The chemical problem at this site on glutathione-specific gamma-glutamylcyclotransferase from Gammaproteobacteria was how to fit a helical minibinder against a surface made mostly of loops, where greasy side chains lie among charges and exposed backbone. All the structures and binding changes here came from computation, and none was measured.

Target: MKWIFSYGSLIWRPAIPYIKRRKASLSGWSRRFWQLSSDHRGTLVSPGRVVTLVRDRSSQCVGVAFGIADRDWDEVKNNLDYREKNGYKRHLVQIAFENKGSTTALTYIAGPENPSYSPFSGLSRDIVNQVLRAVGPSGTNLQYLSSLNESLREMGTEDHEVSSLLEAVLELKGAS

Starting binder: SREESFRQLMRRIAKLYLRLLRLTAAATGSKNLEEARKKITPEVFERALKIVRYMIREFEKSQ

A model of the two together, with the target as the first chain:
């Protein structure tokens, strides 16, 4: 059995044949909405924002580890390697399970070399408005953000990067 | 093959360009794609160009 660590849409839309699903954490990384979405949660003209992982020594990222049967591993890896066409790269990371134990897991990270990598500091009106307005084939950027926040809270976790952006977007939407 | 991979690259770039024109036409109310092409903003153009440069770099690395 081999492990996939998910910190984004796989949490509520796994679309992979897994035999185990466990809450897990990845130390030294934080979730950031620094990846532009021009193909799923936005368009090239009006891109959305989705998550990547950024190195942050004092942080941890809570997500889901999917246990994949060895016979299914190549199929799952090939399916997820489609994400590499959007510039996400494979990383082998050490994850910790809630009670005890750790394992090596495969995860996909978009870094500064990615053409859609777009870091920001602080929640400016432009950033919040970008997320509020973006829509793509997979639905609205707000739907992505809401689903991620809800999934994390159902696991007893709050990610302040996620919840603070969601709160700001909902506030702007109400003011409109 | 290298030649087939190159043709796939060119098709991806062409699809990106056509998508950019259609999105721009919708956003600006342009009556045709030629009018839309002239209304592509510098910001949107640079975003598309970054993606094209990345596609080319990945193709070159795979050769």
């Amino acid at each position: 059995m081999k492990w996939i660590f998910s910190y984004g849409s796989l949490i509520w839309r796994p679309a992979i044949p897994y035999i185990k699903r466990r809450k897990a954490s990845l130390s030294g990384w934080s979730r950031r909405f620094w990846q532009l979405s021009s193909d799923h949660r936005g368009t090239l003209v009006s891109p959305g924002r989705v998550v990547t992982l950024v190195r942050d020594r004092s942080s941890q990222c809570v997500g889901v580890a999917f246990g994949i049967a060895d016979r299914d591993w190549d199929e799952v890896k090939n399916n997820l390697d489609y994400r590499e066409k959007n510039g996400y790269k494979r990383h082998l990371v050490q994850i910790a399970f809630e009670n005890k134990g750790s394992t090596t897991a495969l995860t996909y990270i978009a870094g500064p070399e990615n053409p859609s990598y777009s870091p920001f500091s602080g929640l400016s009106r432009d950033i919040v408005n970008q997320v509020l307005r973006a829509v793509g084939p997979s639905g609205t950027n707000l739907q992505y953000l809401s689903s991620l926040n809800e999934s994390l809270r159902e696991m007893g976790t709050e990610d302040h990067e996620v919840s603070s952006l969601l709160e700001a977007v909902l506030e702007l939407k109400g003011a409109s | 093959s290298r030649e087939e991979s190159f043709r796939q690259l060119m098709r991806r770039i062409a699809k990106l360009y056509l998508r950019l024109l259609r999105l721009t036409a919708a956003a600006t109310g342009s009556k045709n794609l030629e009018e839309a092409r002239k209304k592509i903003t510098p910001e949107v153009f640079e975003r598309a160009l970054k993606i094209v440069r990345y596609m080319i770099r990945e193709f070159e690395k795979s050769q």

At the start, binder helix 1 lay against target T43, L44 and V45, while helix 3 ran from that same loop toward target G87, K89 and P115. Each mutant was made from the best design so far, called the parent. Residues belong to the binder unless marked as the target's.

## Mutant 1: L23->F, A48->L, K50->E

Together, L23->F, A48->L and K50->E made binding far less likely, by the model. L23 in helix 1 had rested on target T43, L44 and V45, while A48 and K50 in helix 3 only grazed target L44 and P115, respectively. The mutant could not be placed reliably, so the cause stayed unclear.

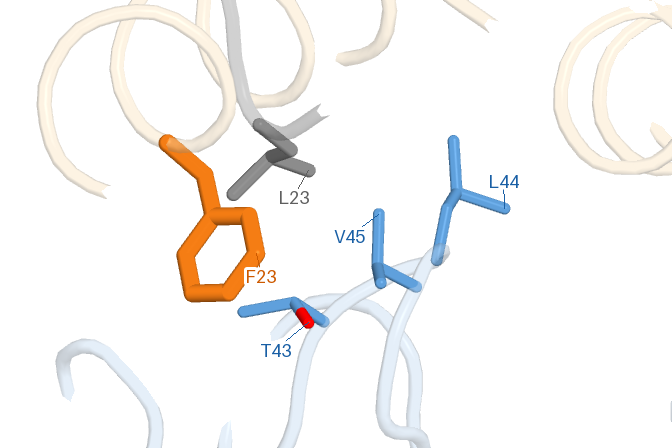
L23->F beside target T43, L44 and V45, with the old side chain gray, the new one orange and the target blue. These views use one predicted model apiece and draw its polar contacts as dashes; some don't hold up in repeat predictions, and the text doesn't count them.

## Mutant 2: Y54->H

Y54->H in helix 3 was expected to hurt. Tyrosine had spanned target G87 and P115, whereas histidine reached only the proline. K50 also settled against that proline, but apparently could not make up for the smaller ring.

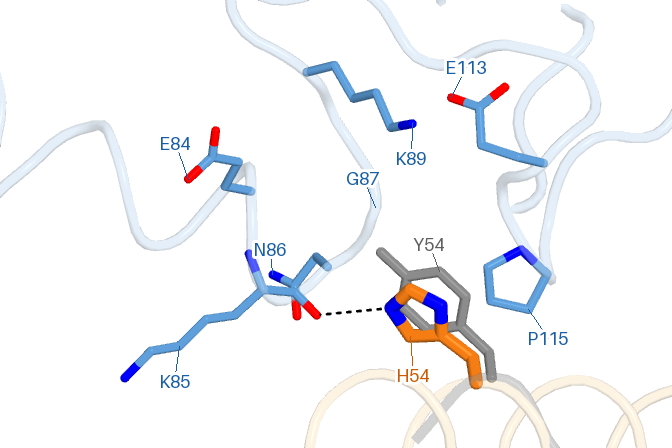
Y54->H near target G87, K89 and P115.

## Mutant 3: L20->V

With L20->V in helix 1, the model found binding less likely. Leucine had leaned on target L44, which valine hardly reached. Both are hydrophobic, so the missing length was the likely problem.

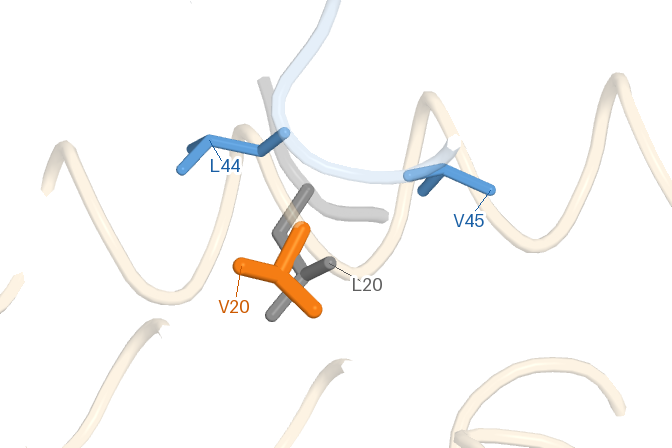
L20->V beside target L44 and V45.

## Mutant 4: L16->M, R19->K

The helix 1 pair L16->M and R19->K was expected to help, and this mutant became the parent. Methionine nestled against target L44, which leucine had only brushed, although R47 stopped packing there. Neither residue at 19 held a steady contact. Flexible methionine offered a plausible explanation, but neither mutation was tested alone.

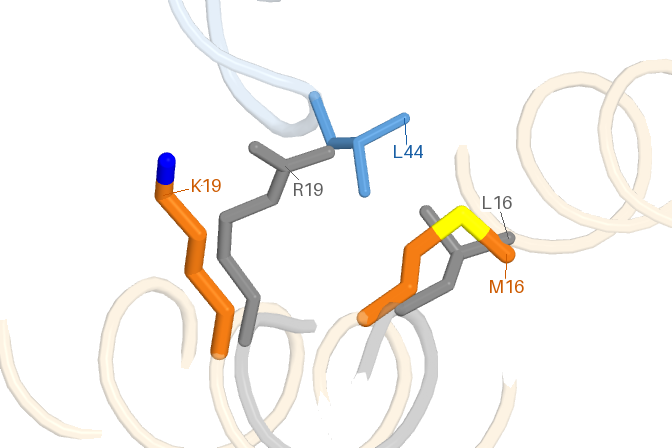
L16->M and R19->K with target L44.

## Mutant 5: A27->W

A27->W left the design far less likely to bind, by the model. This helix 1 alanine had sat just at the edge of target V45, and with tryptophan no dependable binding mode emerged. There may have been too little room for an indole.

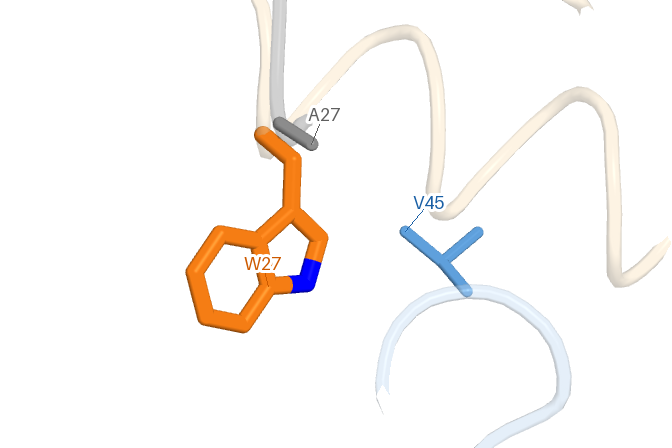
A27->W near target V45, overlaid on the parent's pose.

## Mutant 6: R47->S

R47->S in helix 3 was expected to hurt badly. Arginine had hydrogen-bonded to the backbone of target L44 while lying against target P47. Serine was probably too short for either job, and the mutant's placement became uncertain.

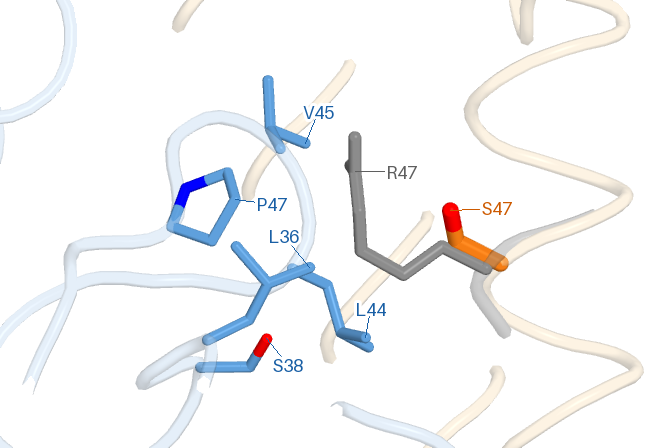
R47->S near target L44, V45 and P47, overlaid on the parent's pose.

## Mutant 7: K50->Y

The model judged K50->Y much less likely to bind. Lysine had only skimmed target P115, yet the tyrosine mutant found no convincing orientation. So slight an original contact did not explain the loss.

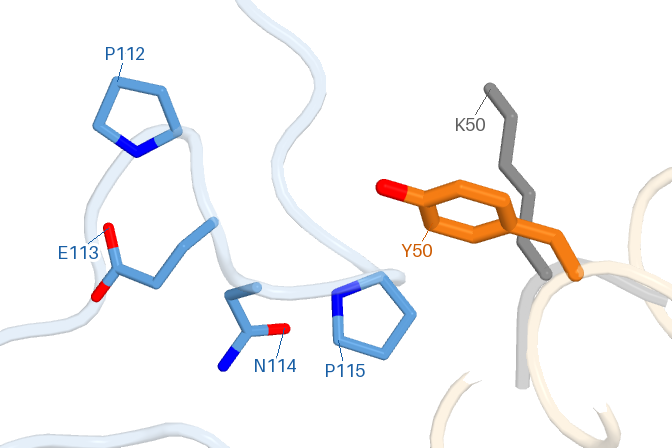
K50->Y beside target P112, E113, N114 and P115.

## Mutant 8: T24->L, R47->W

Combining T24->L with R47->W was expected to hurt greatly. Position 24 in helix 1 lost its faint touch on target V45. Tryptophan spread over target L36, S38, L44, P47 and S116, trading arginine's backbone hydrogen bond at target L44 for one at target P115. The binder shifted, taking L23 off target T43 and Y54 off target G87, so the new packing may have cost the wider fit.

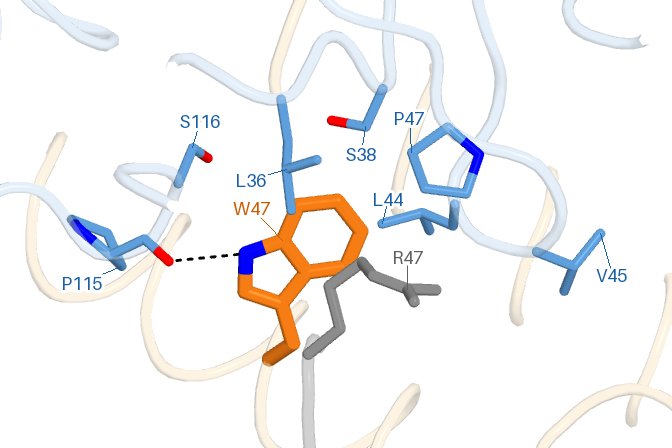
R47->W among target L36, S38, L44, P47 and P115.

## Mutant 9: L23->E, K50->L, Y54->L

L23->E, K50->L and Y54->L lowered the modelled likelihood of binding. E23 hydrogen-bonded to the target backbone at L44, as K19 did at target S38. L50 met target P115, and L54 covered target N86, G87 and P115. Against those gains, position 23 left target V45, and the bond from the parent's Y54 to the backbone of target E84 vanished. No single mutation could be blamed.

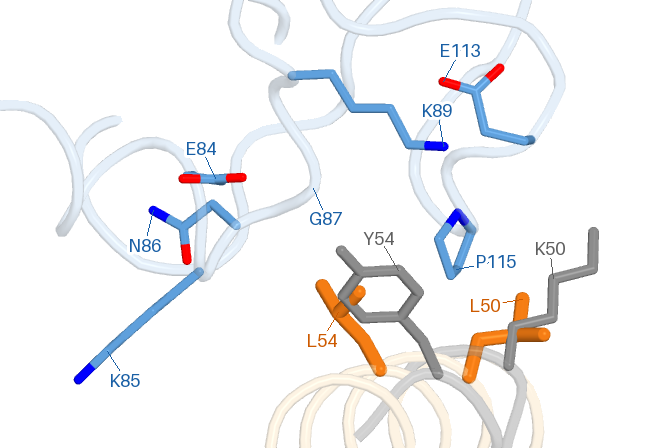
Y54->L and K50->L near target E84, G87 and P115.

## Mutant 10: L23->F, A27->L, Y54->D

The trio L23->F, A27->L and Y54->D was expected to hurt severely, and gave no trustworthy complex. It added bulk near target V45 and put a charge where tyrosine had covered target G87 and P115. Either could have contributed.

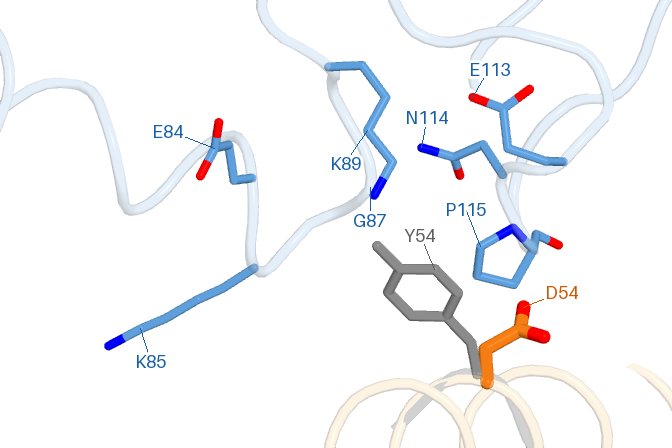
Y54->D near target E84, G87 and P115, overlaid on the parent's pose.

## Mutant 11: M16->L, L23->D, T41->P

With M16->L, L23->D and T41->P, binding became far more likely, by the model, and all three passed into the new parent. D23 lay against target T43 and L44 and hydrogen-bonded to the latter's backbone. A short carboxylate suits an exposed backbone NH, to which leucine's side chain cannot bond.

The restored L16 still touched target L44, as K19 now did, while K19 and R12 gained backbone bonds to target S38 and K85, respectively. P41 made no steady contact but may have stiffened its binder loop. The credit belonged to the whole set.

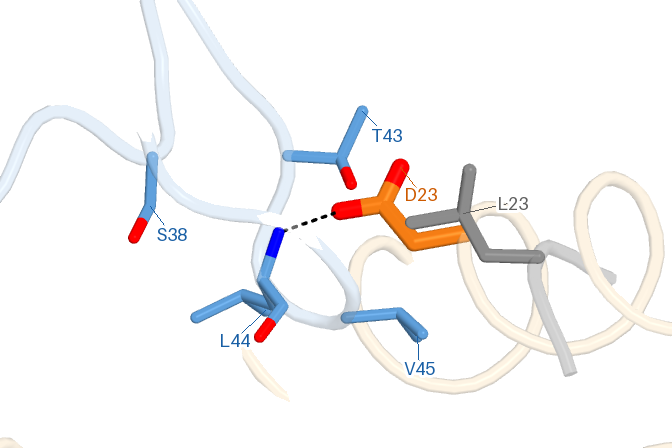
L23->D beside target S38, T43, L44 and V45.

## Mutant 12: K19->N, L20->W, D23->S

K19->N, L20->W and D23->S were together expected to hurt a great deal. N19 lost hold of the target, and S23 kept target T43 but not the backbone bond to target L44. W20 took over the bond to target S38, but the binder moved and R12 let go of target K85. The shorter polar side chains probably lacked reach.

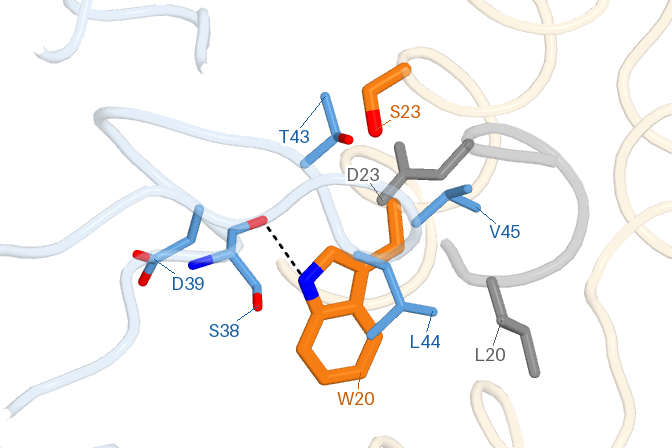
D23->S and L20->W near target S38, T43 and L44.

## Mutant 13: R12->E, L20->A, D23->Y

By the model, R12->E, L20->A and D23->Y made binding much less likely. They removed the side chains that had bonded to the backbone of target K85 and L44, along with a leucine that packed against the latter. With no reliable structure, their effects could not be separated.

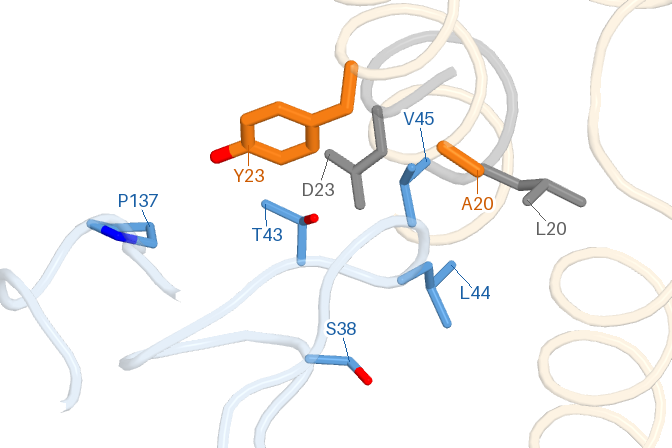
D23->Y and L20->A near target T43, L44 and V45.

## Mutant 14: K19->I

On its own, K19->I was expected to hurt. Isoleucine preserved the contact with target L44 but could not hydrogen-bond to the backbone of target S38. That suggested lysine's amino tip mattered beyond its greasy stem.

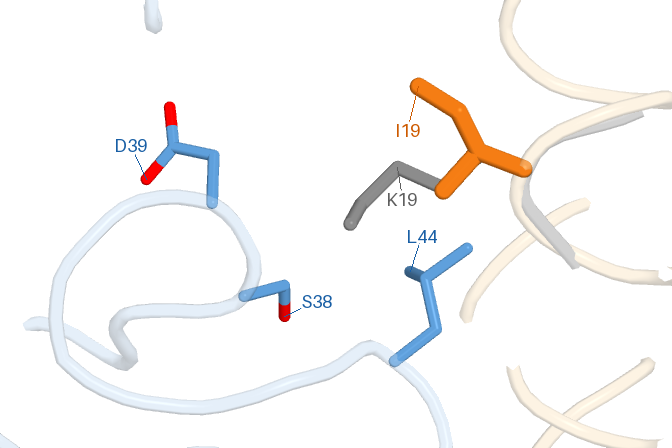
K19->I beside target S38, D39 and L44.

## Mutant 15: V44->A

V44->A in helix 3 raised the modelled likelihood of binding and was carried forward. Valine had touched target L44 and V45, and alanine kept only the latter. P41 now reached target V45 too, and R47 gained a bond to its backbone, although L16, D23 and K50 each lost some packing. The smaller side chain perhaps let the target loop seat more closely.

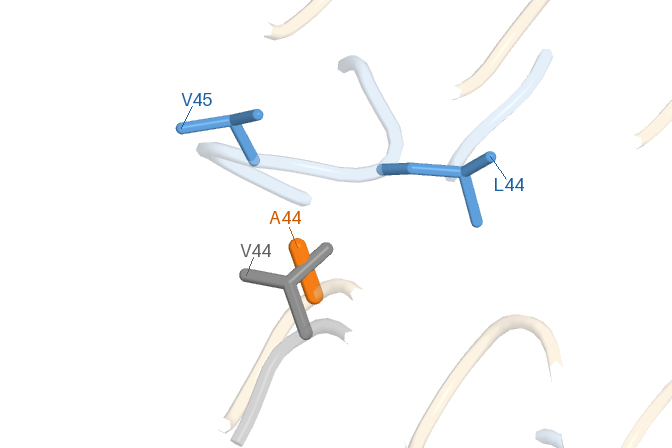
Binder V44->A facing target L44 and V45.

## Mutant 16: L16->Y, A44->Q

L16->Y with A44->Q was expected to hurt sharply. Tyrosine pressed on target L44 and glutamine bonded to the backbone of target V45. However, R47 lost its own bond to that valine, and A27 and P41 came away from it. This fitted a need for little bulk at binder position 44, though tyrosine may have shared the blame.

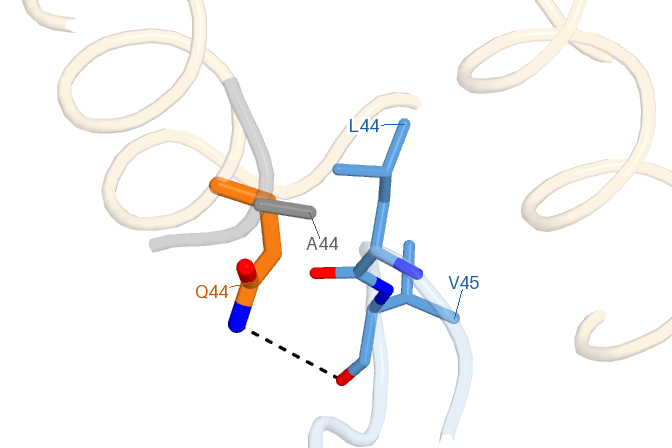
Binder A44->Q facing target L44 and V45.

## Mutant 17: R12->D, K19->W, R47->F

The mutant carrying R12->D, K19->W and R47->F was less likely to bind, by the model. Phenylalanine covered target L36, S38, L44, P47 and S116, but the replaced residues' backbone bonds to target K85, S38, L44 and V45 were gone. Broad aromatic packing seemed a poor substitute.

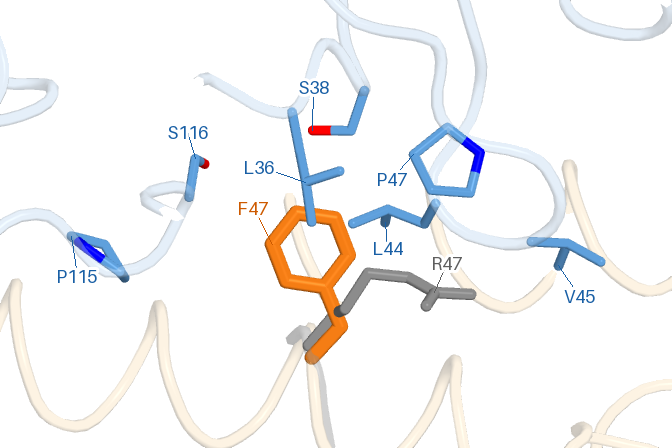
R47->F among target L36, S38, L44, P47 and S116.

## Mutant 18: R47->K, I51->Q

Pairing R47->K with I51->Q in helix 3 was expected to hurt. Glutamine stayed on target P115, as isoleucine had. Lysine lay against target L36 and P47 without arginine's backbone bonds, suggesting that positive charge alone could not replace the branched guanidinium donor.

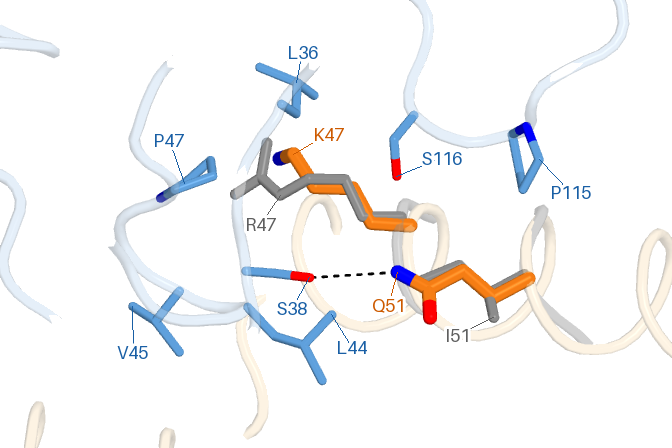
R47->K and I51->Q near target L36, P47 and P115.

## Mutant 19: L20->F, A27->E, R47->V

After L20->F, A27->E and R47->V, the model rated binding far less likely. F20 remained on target L44, and E27 added a salt bridge to target R133. Valine at 47 scarcely reached the target, and the loss of arginine's backbone bonds plausibly outweighed the new charge pair.

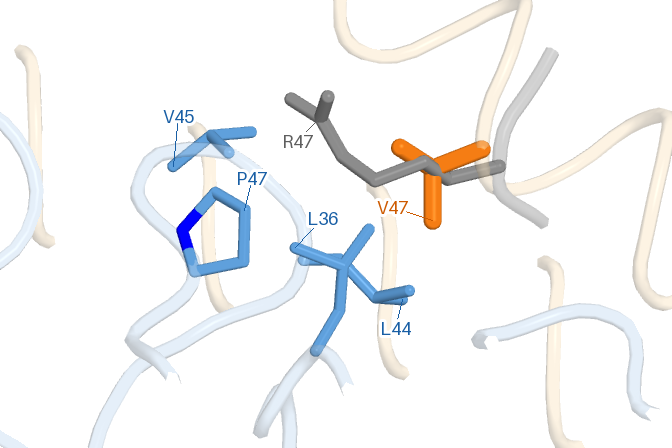
R47->V near target L36, L44, V45 and P47.

## What this target wanted

The best design was mutant 15, predicted to be far more likely to bind than the start, with a confidently modelled interface. It carried R19->K, L23->D, T41->P and V44->A.

Final binder: SREESFRQLMRRIAKLYLKLLRDTAAATGSKNLEEARKKIPPEAFERALKIVRYMIREFEKSQ

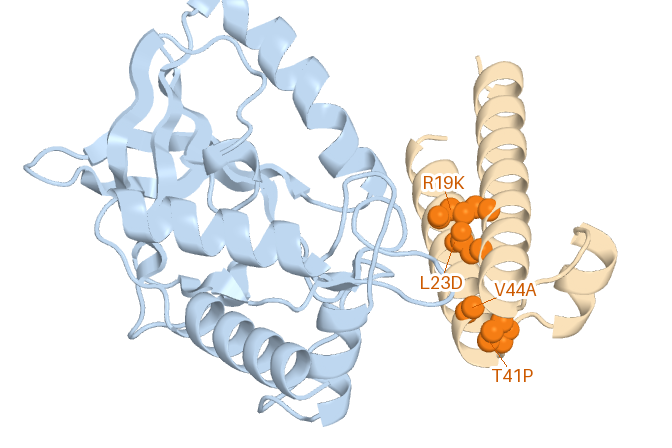
The final complex, with the target pale blue, the binder pale orange and side chains changed from the start as orange spheres.

The predictions favored polar side chains that reached the target's loop backbone: R47 to target L44 and V45, D23 to target L44, K19 to target S38 and R12 to target K85. Single mutations supported R47 and K19, while the case for D23, R12 and the loop residue P41 rested on combinations.

Around those bonds, the model preferred leucine at 20 against target L44, small alanines at 27 and 44 against target V45, and tyrosine at 54 across target G87 and P115, with I51 alongside. It disfavored shortening 20 or 54, large aromatics at 27 or 50, and every combination with an aromatic at 23. Every mutant that replaced R47 was expected to hurt, even when the replacement covered more of the target.